The target is 2,4-dihydroxyhept-2-ene-1,7-dioic acid aldolase from Vibrio.

Target sequence: MEKYTVIHSEHVSKYLVVLCRHFARKVEANWDDENGEVHFPMGKAYMRADGTTNTLTIRCTAEDEHKVNGVISIIDSHVNMFSRREALELSWQTT

Starting nanobody (VHH), numbered sequentially along the chain: EVQLVESGGGVVQPGGSLRLSCVASRILSSNSWMAWYRQTPGNQRDWLATILGNGMTFYADSVKGRFTVSRDNAKNTVYLQMNSLRPEDTALYYCRDNEDGYWGQGTLVTVSS

The two are predicted to dock like this:
């Protein structure tokens, strides 16, 4: 089961790094300026920042929809903590 | 720094019940999640259950329907209600606030006839 969102911003690489660094204090995470992977207990989040299109794609995956929505809830609750320049409103879609 | 203290372990017979408690030393934030794990000697810790700040709960398949996680924010406490216990549930049980990565000492649950 997978859901994803696409964030448009000129700061997408910064957002990816800030989110992944924050989560790495809590759970296993690996990232660079363009890609991130975070392993939550109930599922995973994969992030890709594309500086040419100014997009950050976050893909949340888990065994079922309830668990995917748990990963989404964690991401949603943290995005606005790290986006001081703009209010972010995420829209999640099924793949 | 959050310090977590597990309690409520003991010896029970198969089919019995126990309620574990996890008391945090500070007020838990709405962004934090609390998780229960268990470990047997020589093995990795197994994730059992998670409760988010918004009250959503998640369970490993091995315990779904038998274990229930809950939280009481006024008491900074997370609970694990364990029903229909089996010998394979014998383990050292840990709670973890995933904000600081620190493991406590755990509470021992022994299920034997």
């Amino acid at each position: 089961m997978e859901k994803y969102t696409v964030i448009h911003s000129e700061h997408v690489s910064k957002y990816l790094v800030v989110l992944c660094r924050h989560f790495a204090r809590k759970v296993e995470a690996n990232w660079d300026d363009e890609n991130g992977e975070v392993h939550f207990p109930m599922g995973k989040a994969y992030m890709r920042a594309d500086g040419t299109t100014n997009t950050l794609t976050i893909r949340c995956t888990a065994e079922d929809e309830h668990k995917v929505n748990g990963v989404i809830s964690i991401i949603d609750s943290h995005v606005n903590m790290f986006s001081r320049r703009e209010a972010l409103e995420l829209s999640w879609q099924t793949t | 720094e959050v310090q977590l203290v597990e309690s409520g372990g003991g010896v029970v017979q198969p089919g019995g019940s126990l309620r574990l408690s996890c008391v945090a030393s500070r007020i838990l934030s709405s962004n934090s999640w609390m998780a229960w794990y268990r470990q047997t000697p020589g093995n990795q810790r197994d994730w059992l259950a998670t409760i988010l700040g918004n009250g959503m709960t998640f369970y490993a398949d091995s315990v779904k329907g038998r274990f229930t996680v809950s939280r009481d924010n006024a008491k900074n406490t997370v609970y694990l209600q364990m029903n229909s216990l089996r010998p394979e549930d014998t383990a050292l049980y840990y709670c973890r606030d995933n904000e600081d990565g620190y493991w406590g000492q755990g509470t021992l649950v022994t299920v034997s006839s």

All structures and outcomes described here come from computation, and none reflects a measured affinity.

With G101D, the binder is predicted to hold the target about as firmly as the starting design, which serves as the initial reference. G101, in CDR3, only grazes target R25, whereas the aspartate forms a salt bridge with target K26. Binder N31 also gains a hydrogen bond to the backbone of target S77. These gains may be offset by the cost of stripping water from the charged groups, and the mutation is not kept.

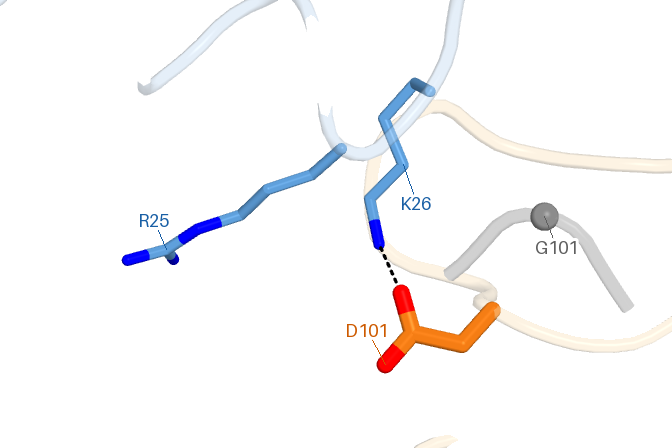
G101D beside target R25 and K26, with the old side chain in gray, the new one in orange and target residues in blue. Dashes in these pictures mark polar contacts in a single prediction; the text counts only contacts that most of the models share.

Carrying F58Y, the binder is expected to attach much less firmly than the reference. F58, in CDR2, rests against target M42, H66, K67 and G70. The variant cannot be placed reliably on the target, so its contacts are unknown. Tyrosine adds only a hydroxyl, which suggests that this site has little room for extra bulk or a polar group. F58 stays.

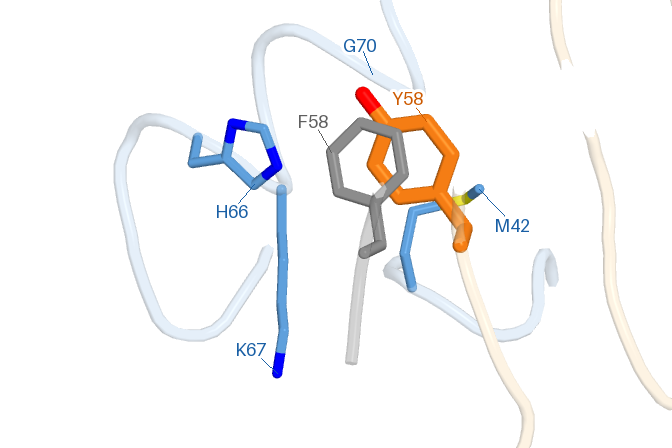
F58Y with target M42, H66, K67 and G70.

With M56L, computed binding comes out weaker than for the reference. M56, also in CDR2, lies against N69 on a target helix, and the leucine variant yields no dependable model of the complex. Both side chains are hydrophobic, so shape is a plausible cause: slender, flexible methionine may follow the helix surface where the shorter, branched leucine cannot. The mutation is dropped.

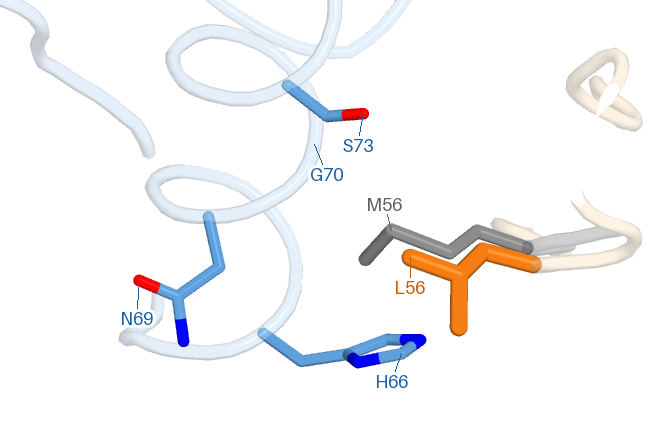
M56L near target H66, N69, G70 and S73.

L52Y gives a much worse binder in the prediction. In the reference, this CDR2 leucine sits against target G70 and I74, while with tyrosine the binding arrangement is uncertain. Glycine lets a partner come very close to a helix, and a long, rigid phenol side chain probably does not fit the space that leucine occupies. L52 is retained.

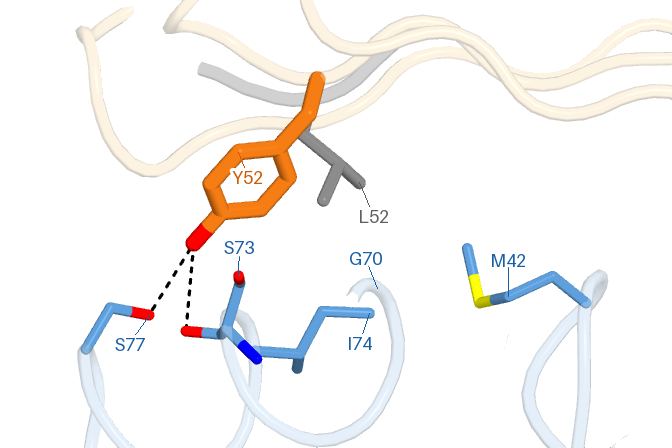
L52Y among target M42, G70, S73, I74 and S77.

The W33Y variant is compared with the reference, and its predicted binding is judged about equivalent. W33, in CDR1, contacts target F23, F40 and I74. Tyrosine keeps only I74, and binder W47 loses its contact with target M42. The contacts do not explain why these losses cost so little, although an aromatic ring against target I74 may be enough. W33 remains.

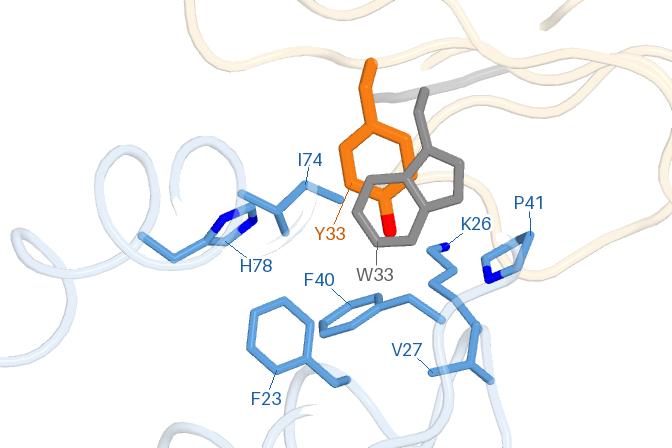
W33Y with surrounding target residues, including F23, F40, P41 and I74.

With F58L, the binder is modelled as holding the target more firmly. Leucine meets the same target residues as phenylalanine: M42, H66, K67 and G70. Nearby, binder M56 extends its packing to target H66 and G70, and binder framework residue D61 gains a salt bridge with target K67. A smaller side chain that is still nonpolar may let CDR2 settle closer to the helix, which would also fit the poor result with tyrosine. The F58L variant becomes the reference.

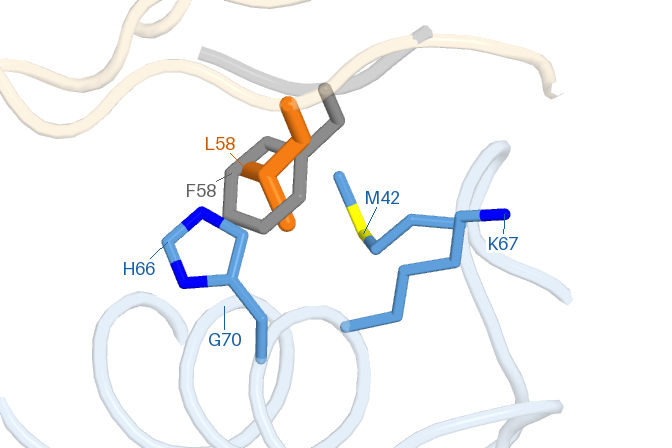
F58L against target M42, H66, K67 and G70.

Carrying M56R, the binder is predicted to attach far less firmly than the new reference. Methionine now covers target H66, N69 and G70, and no trustworthy placement emerges for the arginine variant. Arginine is flexible too, but it is longer and brings a charge to a closely packed patch. Taken with the leucine result, this suggests a need for both the shape and the neutrality of methionine, which is kept.

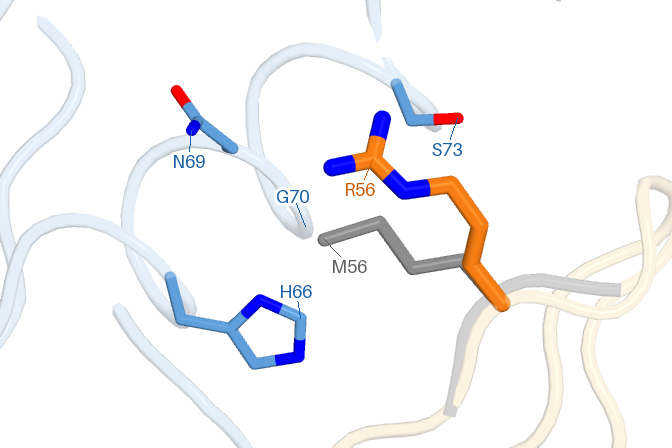
M56R, overlaid on the earlier design's pose, with target H66, N69, G70 and S73.

With N98M, predicted binding comes out stronger than for the reference. N98, in CDR3, has only marginal contact with target K26 and H78, whereas M98 makes a backbone hydrogen bond to K26. Binder E99 gains a hydrogen bond to target H78, while binder W33 loses contact with target V27. Since the new bonds do not involve the methionine side chain, the benefit probably comes from a shift in the loop. N98M is carried forward alongside F58L.

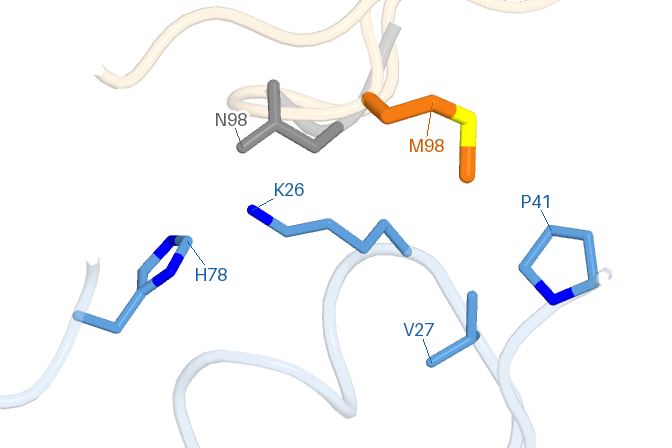
N98M near target K26, V27, P41 and H78.

Y59F brings essentially no change in computed binding. This CDR2 residue only brushes target K67, with or without its hydroxyl. Although it is next to the sensitive position 58, its side chain appears to contribute little to the interface, and the reference keeps Y59.

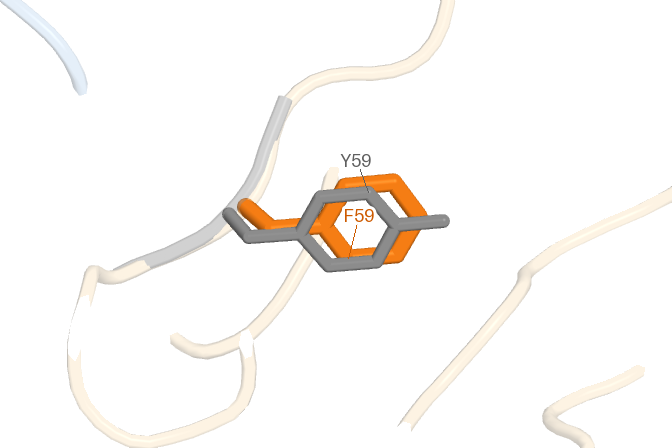
Y59F, with no target residue close enough to be drawn.

The R96I variant is set against the reference, and its modelled binding is judged better. R96, in CDR3, lies against target K26 and hydrogen bonds to its backbone, and isoleucine keeps only the packing. The loop's backbone hydrogen bonds also rearrange: those from binder M98 and E99 to target K26 disappear, while E99 now bonds to target R25 and binder G101 to K26. Removing a positive charge beside these basic target residues may ease repulsion and help the loop to settle. R96I joins the reference.

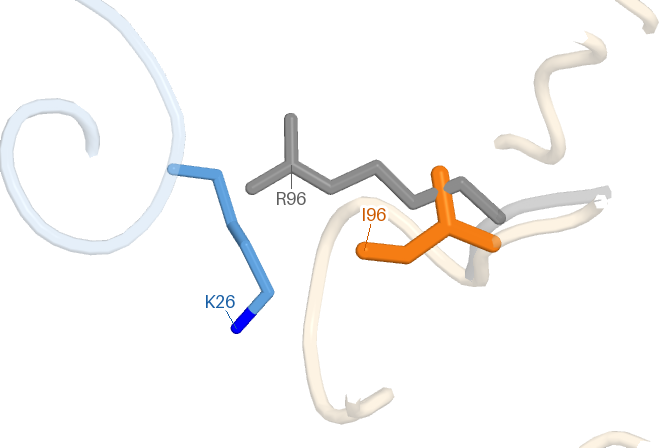
R96I beside target K26.

With L58R, the binder is expected to hold the target much less firmly. Leucine is nestled among target M42, H66, K67 and G70, and the arginine variant has no reliable bound model. A long cationic side chain would probably be costly to bury against M42 and be repelled by K67. The results at this position together point to a compact, nonpolar residue, and L58 stays.

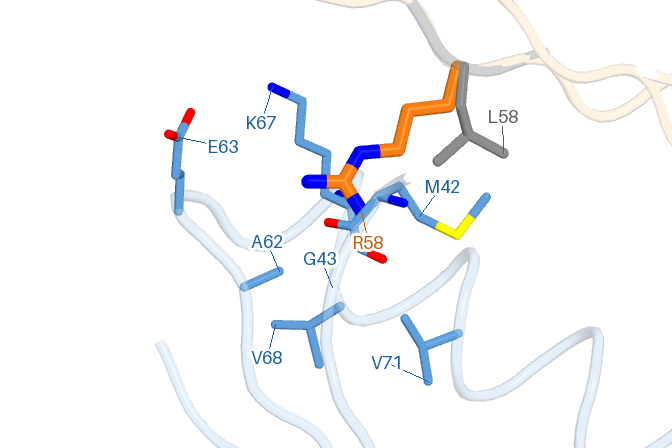
L58R, overlaid on the earlier design's pose, with target residues including M42, E63, K67 and V71.

Carrying N31S, the binder is predicted to attach with about equal firmness. N31, in CDR1, skims target S77, H78 and N80, and the shorter serine still skims S77 and H78. Exchanging small polar residues at the rim of the interface seems to matter little, and the mutation is not adopted.

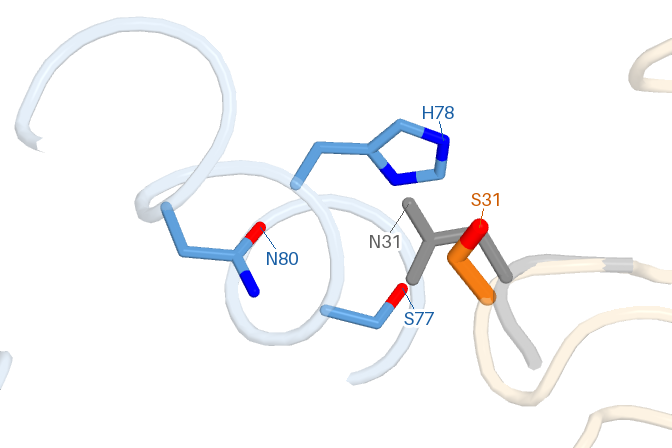
N31S near target S77, H78 and N80.

With T57Q, modelled binding comes out about equal to that of the reference. Both residues make a backbone hydrogen bond from CDR2 to target H66. A main-chain interaction can survive a change of side chain, which likely accounts for the tolerance here. T57 is left in place.

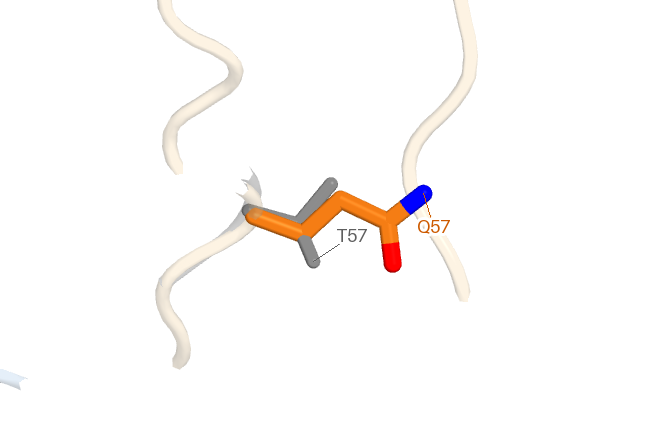
T57Q, with no target residue near enough to appear.

T50L makes no appreciable difference to predicted binding. Threonine and leucine at this CDR2 position both touch target M42, while binder W33 trades its contact with target P41 for one with F23. The larger side chain appears to redistribute the local packing without improving it, and the reference is unchanged.

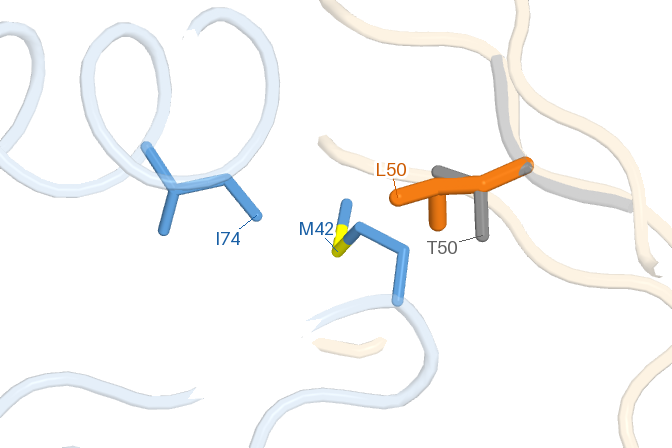
T50L with target M42 and I74.

The M98E variant is assessed against the reference, and its computed binding is judged far worse. In the current reference M98 only lightly contacts target K26 and V27, as does glutamate, but in the variant binder I96 no longer packs against K26. This modest difference does not fully explain so large a drop. A further acid next to binder D97, E99 and D100 may disturb the loop, despite the nearby target lysine. M98 is retained.

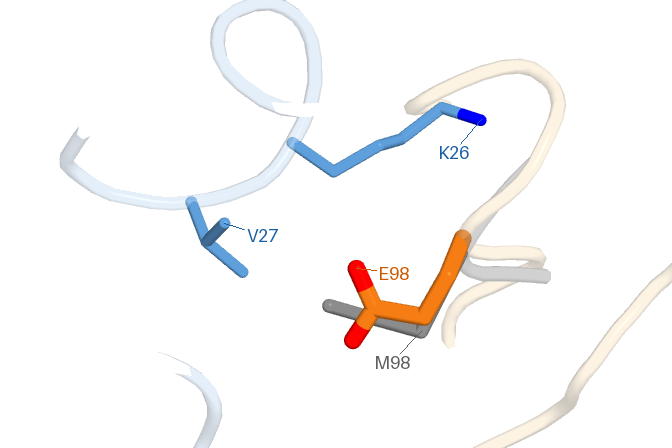
M98E beside target K26 and V27.

With G101H, the binder is predicted to hold the target less firmly. Histidine packs against target R25 and K26, but glycine's backbone hydrogen bond to K26 is lost, as is the one from binder E99 to R25. The bulky ring may push the main chain away from these partners. The smaller aspartate is tolerated here, although that comparison precedes the CDR3 mutations and the appearance of these bonds. G101 stays.

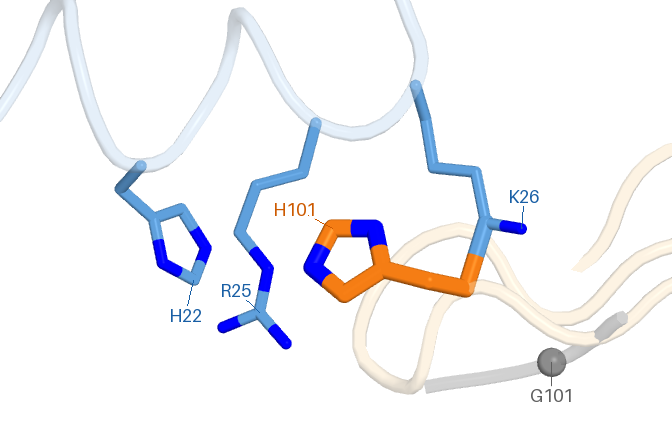
G101H with target H22, R25 and K26.

Carrying T50M, the binder is expected to attach about as firmly as the reference. Methionine keeps threonine's contact with target M42 and also reaches target P41, while binder W33 again exchanges P41 for target F23. As with leucine, added hydrophobic bulk seems to be accommodated without benefit, and the mutation is not kept.

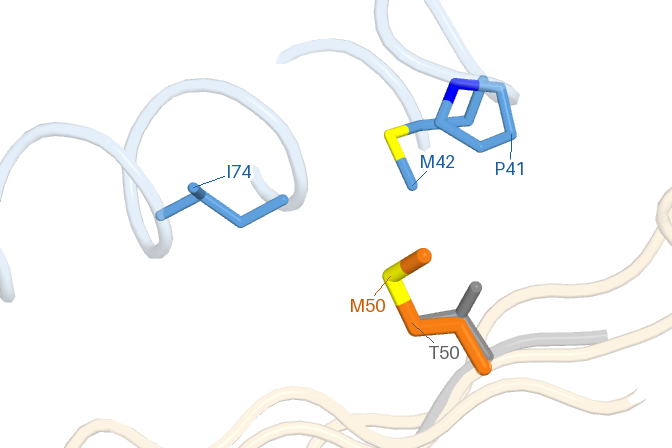
T50M near target P41, M42 and I74.

The best design overall combines F58L, R96I and N98M. Its predicted binding is far better than that of the starting design, and its interface is modelled with confidence.

Final sequence: EVQLVESGGGVVQPGGSLRLSCVASRILSSNSWMAWYRQTPGNQRDWLATILGNGMTLYADSVKGRFTVSRDNAKNTVYLQMNSLRPEDTALYYCIDMEDGYWGQGTLVTVSS

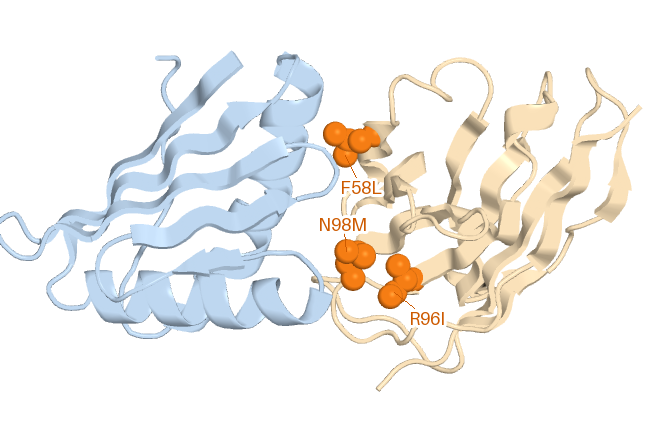
The whole final complex, with the target in pale blue, the binder in pale orange and the side chains that differ from the start as orange spheres.

The predictions favor a binder that fits CDR2 closely against target M42 and the helical stretch from H66 to I74. Among the residues tried, this means leucine at binder positions 52 and 58 and methionine at 56. Around them, binder N54 and T57 hydrogen bond to target S73 and H66, and binder D61 pairs with target K67 despite lying near the like charge of target E63. Binder W33 and W47 cover the neighboring nonpolar surface of target F40, P41, M42 and I74, with tyrosine tolerated at 33.

In CDR3, the predictions favor nonpolar residues at 96 and 98 and glycine at 101. In that setting, the loop makes backbone hydrogen bonds to target R25 and K26, binder E99 bonds to target H22 and H78, and binder D100 forms a salt bridge with R25. The mutations tried at binder positions 31, 50, 57 and 59 change little. The modelled results argue against tyrosine at 52 or 58, arginine at 56 or 58, leucine at 56, glutamate at 98 and histidine at 101.